Nanobody substitutions against a Pseudomonas FluMu domain protein

The binder covered a largely helical surface of the Mu-like prophage FluMu N-terminal domain-containing protein from Pseudomonas, where nonpolar side chains lay beside a run of acidic ones. All structures and binding outcomes here were computed, and none was measured.

Target sequence, possibly one domain of the protein: MSEQTNKEWDGLTISAELVDGVYFAGSRHKNFTLRVAMAGDLVSVQEEYPNASIQLVTIAAYRRQLLSLGDIPVESLSVELLREKLTETDLAVIADADAELEKKRMPPSAATPTGVESNTSLSDTDTASTKSAE

Starting nanobody (VHH): QVQLVESGGGLVQAGDSLRLSCAASGRTSRIFAMGWFRQAPGKERERVASIFWYSDRTDYADSVKGRFTISRDNAKRTLYLQMNTLKPEDTAVYYCAAQVGYRRLYWGQGTQVTVSS

Predicted structure:
Amino acid sequence: MSEQTNKEWDGLTISAELVDGVYFAGSRHKNFTLRVAMAGDLVSVQEEYPNASIQLVTIAAYRRQLLSLGDIPVESLSVELLREKLTETDLAVIADADAELEKKRMPPSAATPTGVESNTSLSDTDTASTKSAE
Amino acid sequence: QVQLVESGGGLVQAGDSLRLSCAASGRTSRIFAMGWFRQAPGKERERVASIFWYSDRTDYADSVKGRFTISRDNAKRTLYLQMNTLKPEDTAVYYCAAQVGYRRLYWGQGTQVTVSS
Repeated sequence: MSEQTNKEWDGLTISAELVDGVYFAGSRHKNFTLRVAMAGDLVSVQEEYPNASIQLVTIAAYRRQLLSLGDIPVESLSVELLREKLTETDLAVIADADAELEKKRMPPSAATPTGVESNTSLSDTDTASTKSAE
Repeated sequence: QVQLVESGGGLVQAGDSLRLSCAASGRTSRIFAMGWFRQAPGKERERVASIFWYSDRTDYADSVKGRFTISRDNAKRTLYLQMNTLKPEDTAVYYCAAQVGYRRLYWGQGTQVTVSS
């Protein structure tokens, strides 16, 4: 299942605005709508990108959740576009929106947090955070 | 959210083996990857090993390659670290971590591994 099943989404979403935005076809696009993560999203991403870094898997997973980004046509809103144009600041904005969606899905009595956010990646082959060169 | 609980640490002699376990609970279907980190006193936390949750890809720090093996059992929601040929420089608190999305790591409380010479 691909990005096109998201056009008919009737479940929980969140809308927010990117800080830097994604440049596409003469305009910078900032407003996005994200659906909740589906069990099949990561499975499909890892089948489609079997040798990808954790960061590419992350971008691809969020692309599956994106219902829209500005006025970018959905057929042009690709993993490749996001990989090239999405800033790390804006990747974090999408991550925060996804976390807010997950909070809305949590049963009220279930939350006992043991984790914290980190700049550390689980893979040496990933991202500016592991290389410090960005 | 995800909760992580480590076990299996202890005091051992150089050359011994230990196996660490990490039980994951909560929304484990959202886990992208899991890994082990360690922190010795006065040093920064360093990545030891990681494994993708939905593939067989693994990654190891150079200092542990050939001695440590990471593995998982998705049915039991458990991550393992088999540590062979332990050295005094492996002495550290070992932390289990699970990555859910961008820069969102959940951490366990840590388990102490002490390797005496």

Numbering is sequential along each chain and follows no antibody scheme. In the starting model, the binder's CDR1 and CDR2 lay over target residues from A37 to A61, and CDR1 also reached the acidic D98 and E102. CDR3 met target Y62, the helical stretch from E88 to A99, and the C-terminal tail. Each variant carried one substitution and was compared with the baseline, the best design up to that point.

1. Changing F to Y at position 32, in CDR1, improved predicted binding. The phenylalanine had rested against target L42, T58 and A61, whereas the tyrosine met L42, I54 and T58. Binder S29 also reached target A39, while binder Q99 left target I54. The new hydroxyl showed no hydrogen bond, so the gain may have come from a better fit of the ring on this mostly nonpolar patch. The variant became the baseline.

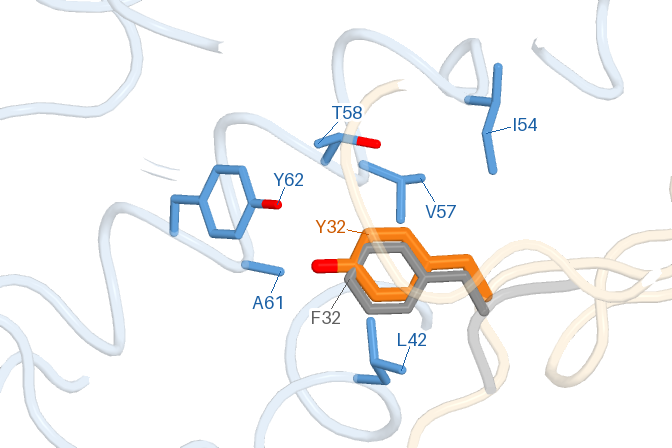
F to Y at position 32 near target L42, I54, T58 and A61, with the old side chain gray, the new one orange and target residues blue. Here and below, any dashes link polar atoms that lie close in one sampled model; only those that persist from model to model count as bonds in the text.

2. With F to S at position 52, in CDR2, predicted affinity was lower. The ring had lain against target S53 and I54, and serine kept no stable contact. Binder R57 picked up target S53 but lost its hydrogen bond to the A52 backbone, and binder Y54 came off target V43. Serine was probably too small to cover target I54 or support the surrounding loop.

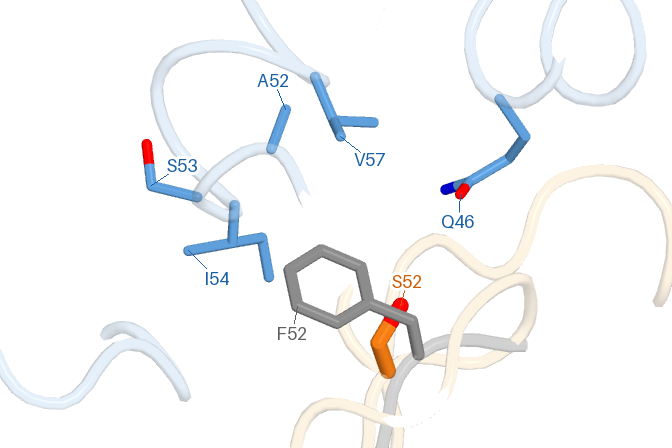
F to S at position 52, with target Q46, S53, I54 and V57.

3. G to D at position 101, in CDR3, ranked lower. Glycine had only grazed target T58 and Y62, and aspartate found no lasting partner. Its binder neighbor Y102 lost a backbone hydrogen bond to target Y62, a hydrogen bond to E88 and contact with A92. New contacts from CDR1 and CDR2 to target V57, Q46 and P50 did not compensate. Adding a side chain seems to have unseated Y102.

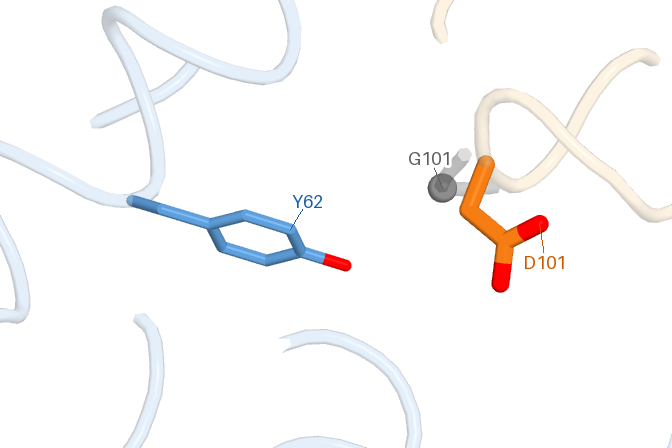
G to D at position 101, beside target Y62.

4. Substituting R to L at position 104, in CDR3, produced a large predicted loss. Arginine had formed salt bridges with target D96 and E117, which an uncharged leucine cannot make. The variant could not be placed reliably on the target, so the missing charge pairing was a likely cause but could not be inspected.

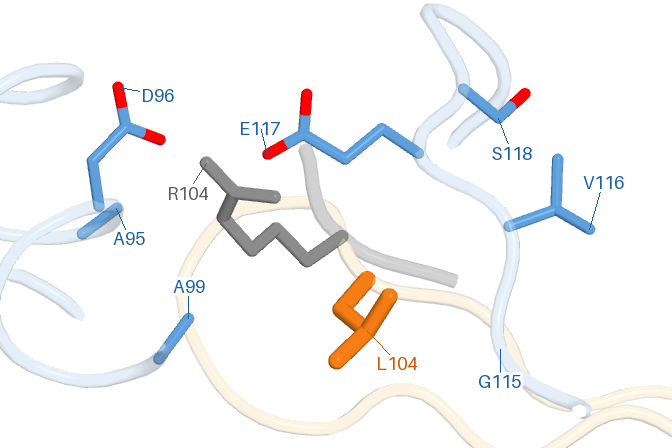
R to L at position 104, with target D96, A99 and E117.

5. R to W at position 103, in CDR3, was predicted to be strongly deleterious. In the baseline, arginine only brushed target E88, S118, N119 and T120, and the tryptophan variant gave no trustworthy binding arrangement. Such light contacts did not explain the size of the loss. Removing positive charge near an acidic surface, or forcing a bulky ring into the loop, may have contributed.

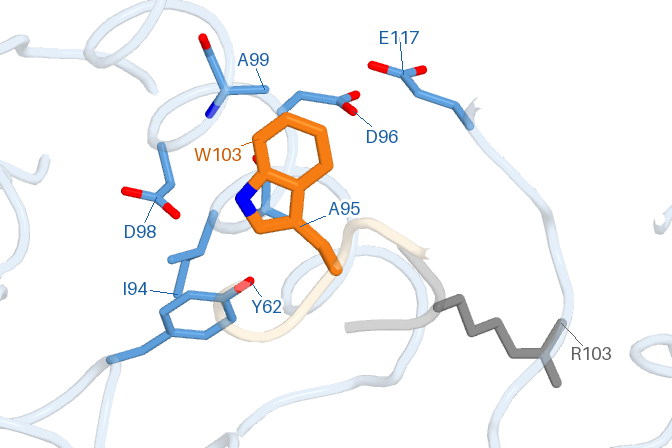
R to W at position 103, overlaid on the baseline pose near target Y62, A95, D96 and E117.

6. Predicted binding was sharply reduced by Y to H at position 54, in CDR2. Tyrosine had spread across target L42, V43 and Q46, along one face of a helix. With histidine, the position of the binder became uncertain. The smaller, more polar ring was probably a poor cover for the exposed leucine and valine.

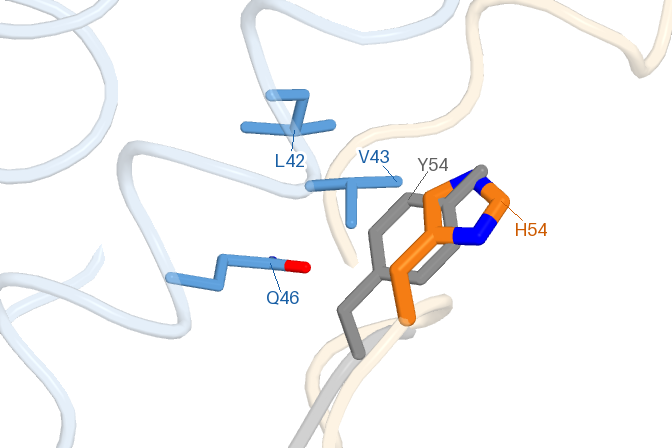
Y to H at position 54, with target L42, V43 and Q46.

7. The variant with A to R at position 33, in CDR1, ranked far lower. Alanine had sat at the edge of contact with target I54 and L122, and arginine left no dependable model of the complex. A long, charged side chain plausibly had neither room nor a partner between these nonpolar residues.

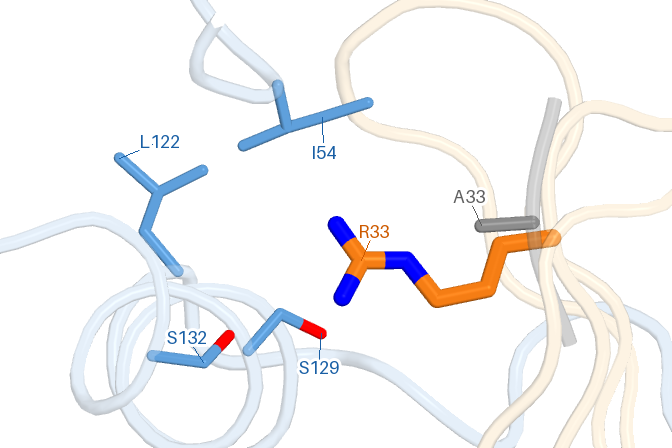
A to R at position 33, with target I54 and L122.

8. R to N at position 57, in CDR2, gave a predicted gain. Arginine had hydrogen-bonded to the backbone of target N51 and A52, and asparagine kept only the A52 bond. Binder F52 gained contact with target Q46 and V57, while binder S29 and Y106 lost target A39 and G115, respectively. Bonding to backbone needs no charge, and the shorter amide may have let CDR2 settle closer. This variant, which retained Y32, became the baseline.

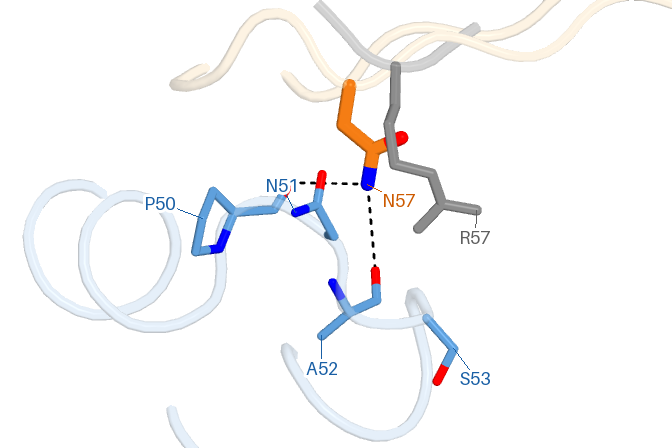
R to N at position 57, beside target P50, N51, A52 and S53.

9. Predicted affinity was much lower with G to R at position 101. Where glycine had skimmed target T58 and Y62, arginine reached across to form salt bridges with target D98 and E102. However, binder Y102 lost its packing and backbone hydrogen bond with target Y62, as well as its bond to E88. Well-matched charges apparently could not make up for displacing that tyrosine.

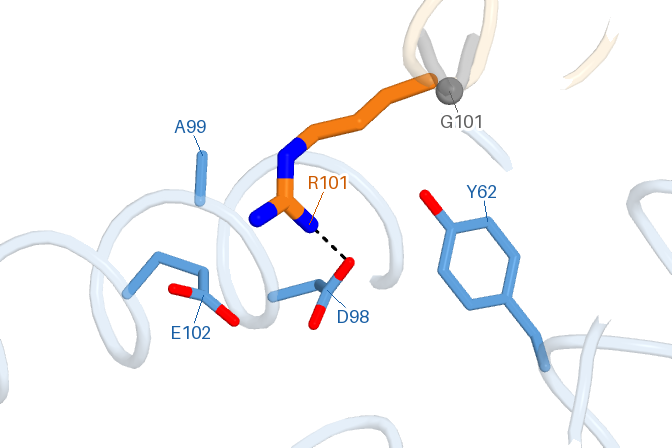
G to R at position 101, with the old binder overlaid on the new pose near target Y62, D98 and E102.

10. G to Y at position 101 also ranked far below the baseline. The new ring lay against target D98 and A99. Binder Y102 gained target T58 but again lost its packing and backbone hydrogen bond with target Y62. Acidic, basic and aromatic replacements had all broken that bond, which suggested that glycine supplied the space or backbone shape needed to seat Y102.

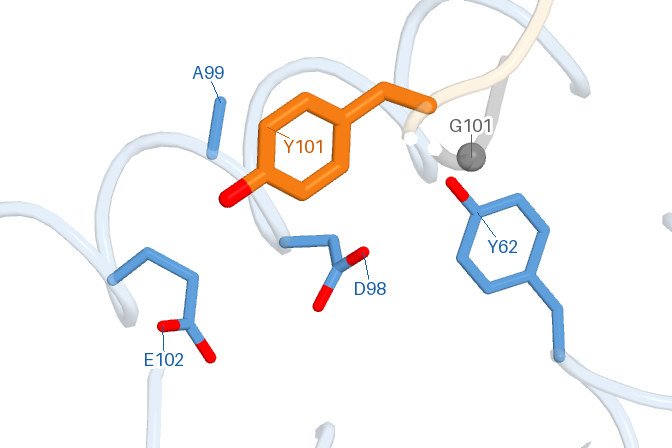
G to Y at position 101, with the old binder overlaid on the new pose near target Y62, D98 and A99.

11. Changing R to T at position 30, in CDR1, greatly reduced predicted binding. Arginine had touched target A37 and formed salt bridges with D98 and E102. No reliable complex emerged with threonine, which is short and neutral and presumably could not engage those carboxylates in the same way.

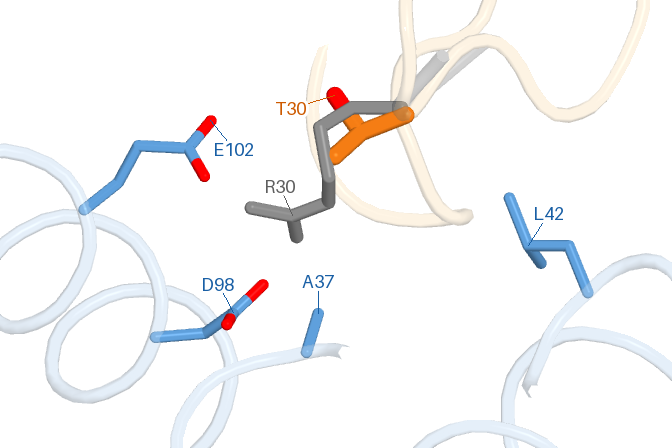
R to T at position 30, overlaid on the baseline pose with target A37, D98 and E102.

12. F to W at position 52 brought a large predicted loss. Phenylalanine had nestled against target Q46, I54 and V57. Tryptophan kept I54, touched S53 and hydrogen-bonded to the A52 backbone, but gave up Q46 and V57. Taken with the serine variant, this implied a site suited to a phenyl ring, which a small residue could not fill and a larger ring could not enter as well.

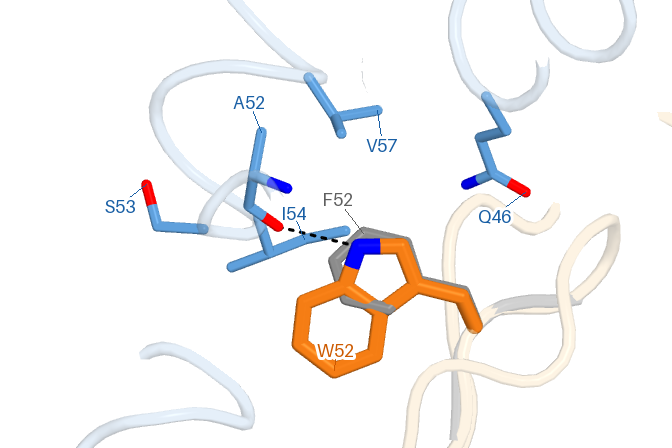
F to W at position 52, with the old binder overlaid on the new pose near target Q46, A52, I54 and V57.

13. With R to H at position 30, the design ranked much lower. As with threonine, the modelled placement was too uncertain to show what replaced the contacts with target A37, D98 and E102. Histidine is shorter than arginine and mostly uncharged at neutral pH, so both variants pointed to a need for reach and positive charge.

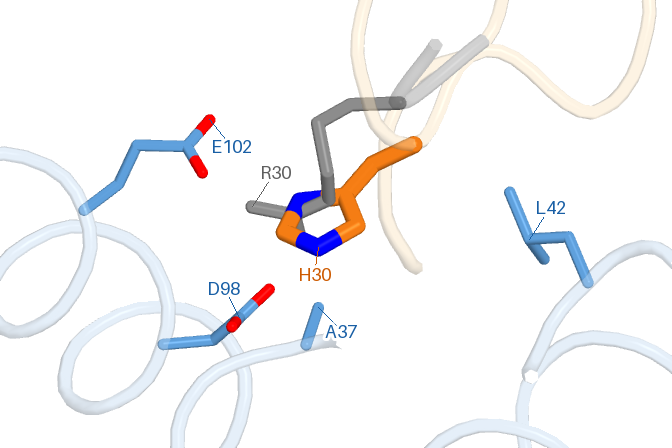
R to H at position 30, overlaid on the baseline pose with target A37, D98 and E102.

14. Y to D at position 32 was predicted to be deleterious. In this baseline, tyrosine contacted target L42, I54, T58 and A61, and its backbone hydrogen-bonded to Q46. Aspartate retained only L42 and the backbone bond. Binder R104 and W107 made new contacts with the target's tail, from G115 to E117, but these apparently did not offset trading a ring for a charge on a mostly nonpolar patch.

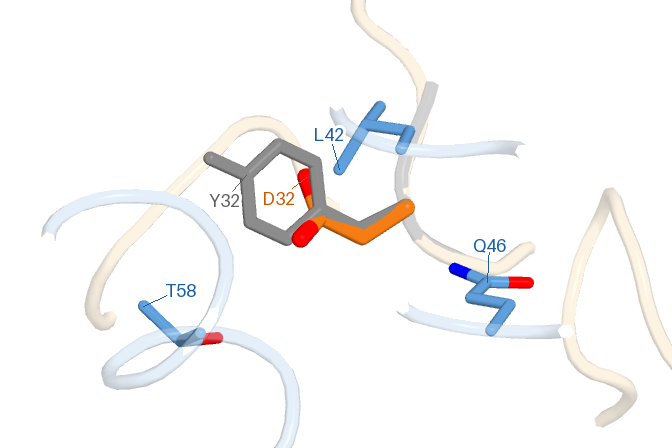
Y to D at position 32, with the old binder overlaid on the new pose near target L42, Q46 and T58.

15. Predicted affinity fell steeply with I to E at position 31, in CDR1. Isoleucine had made only glancing contact with target L42. Glutamate held no consistent contact, and the binder adopted a different pose. The small direct contact did not account for this, though isoleucine may have helped shape the loop between binder R30 and Y32.

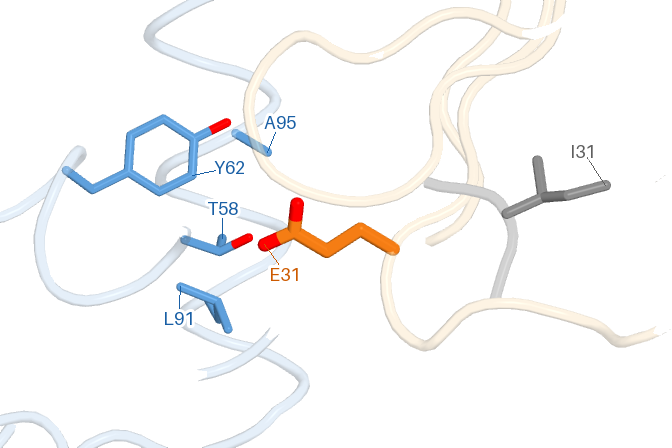
I to E at position 31, with the old binder overlaid on the new pose near target T58, Y62, L91 and A95.

16. Y to W at position 32 ranked lower than the baseline. Tryptophan kept target L42, T58, A61 and the backbone bond to Q46, but exchanged I54 for Y62. Binder Y102 gained target T58 and lost its hydrogen bond to E88, so the larger ring may have crowded CDR3. Of the side chains tried here, only tyrosine reached target I54, a possible reason for its advantage.

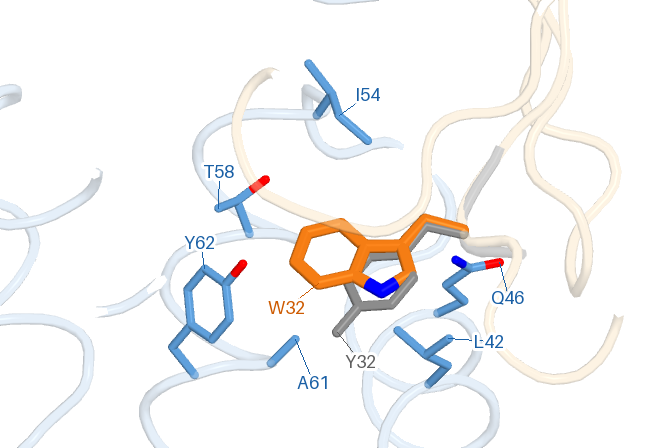
Y to W at position 32, with the old binder overlaid on the new pose near target L42, I54, T58 and Y62.

The best design overall was variant 8, which combined F to Y at position 32 with R to N at position 57. It ranked far higher than the starting nanobody, and its interface was predicted with confidence.

Final sequence: QVQLVESGGGLVQAGDSLRLSCAASGRTSRIYAMGWFRQAPGKERERVASIFWYSDNTDYADSVKGRFTISRDNAKRTLYLQMNTLKPEDTAVYYCAAQVGYRRLYWGQGTQVTVSS

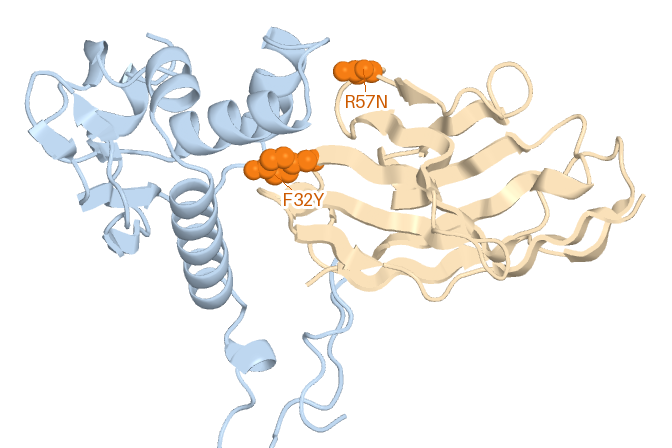
The final complex, with the target pale blue, the binder pale orange and the side chains that differ from the start as orange spheres.

The predictions favored aromatic side chains of the appropriate size over the target's nonpolar surface: binder Y32 on L42, I54, T58 and A61, binder F52 on Q46, I54 and V57, and binder Y54 on L42, V43 and Q46. Target Q46 also hydrogen-bonded to the backbone of binder residues 32, 54 and 55. At position 57, a short neutral amide was preferred to arginine for bonding to the target's A52 backbone.

On the acidic side, the models favored arginine at binder position 30, paired with target D98 and E102. Binder Y102, never itself substituted, sat against target Y62, L91 and A92 and bonded to E88, and it appeared to depend on glycine at 101. Binder I31, A33, R103 and R104 were also preferred to the single alternative tried at each, although none stood out as a contact in the final model.

The predictions argued against replacing glycine at 101, adding charge at 31, 32 or 33, removing the arginines at 30, 103 or 104, shrinking the aromatic side chains, or enlarging those at 32 and 52 to tryptophan. New salt bridges and hydrogen bonds brought no predicted benefit when they came at the expense of the aromatic packing.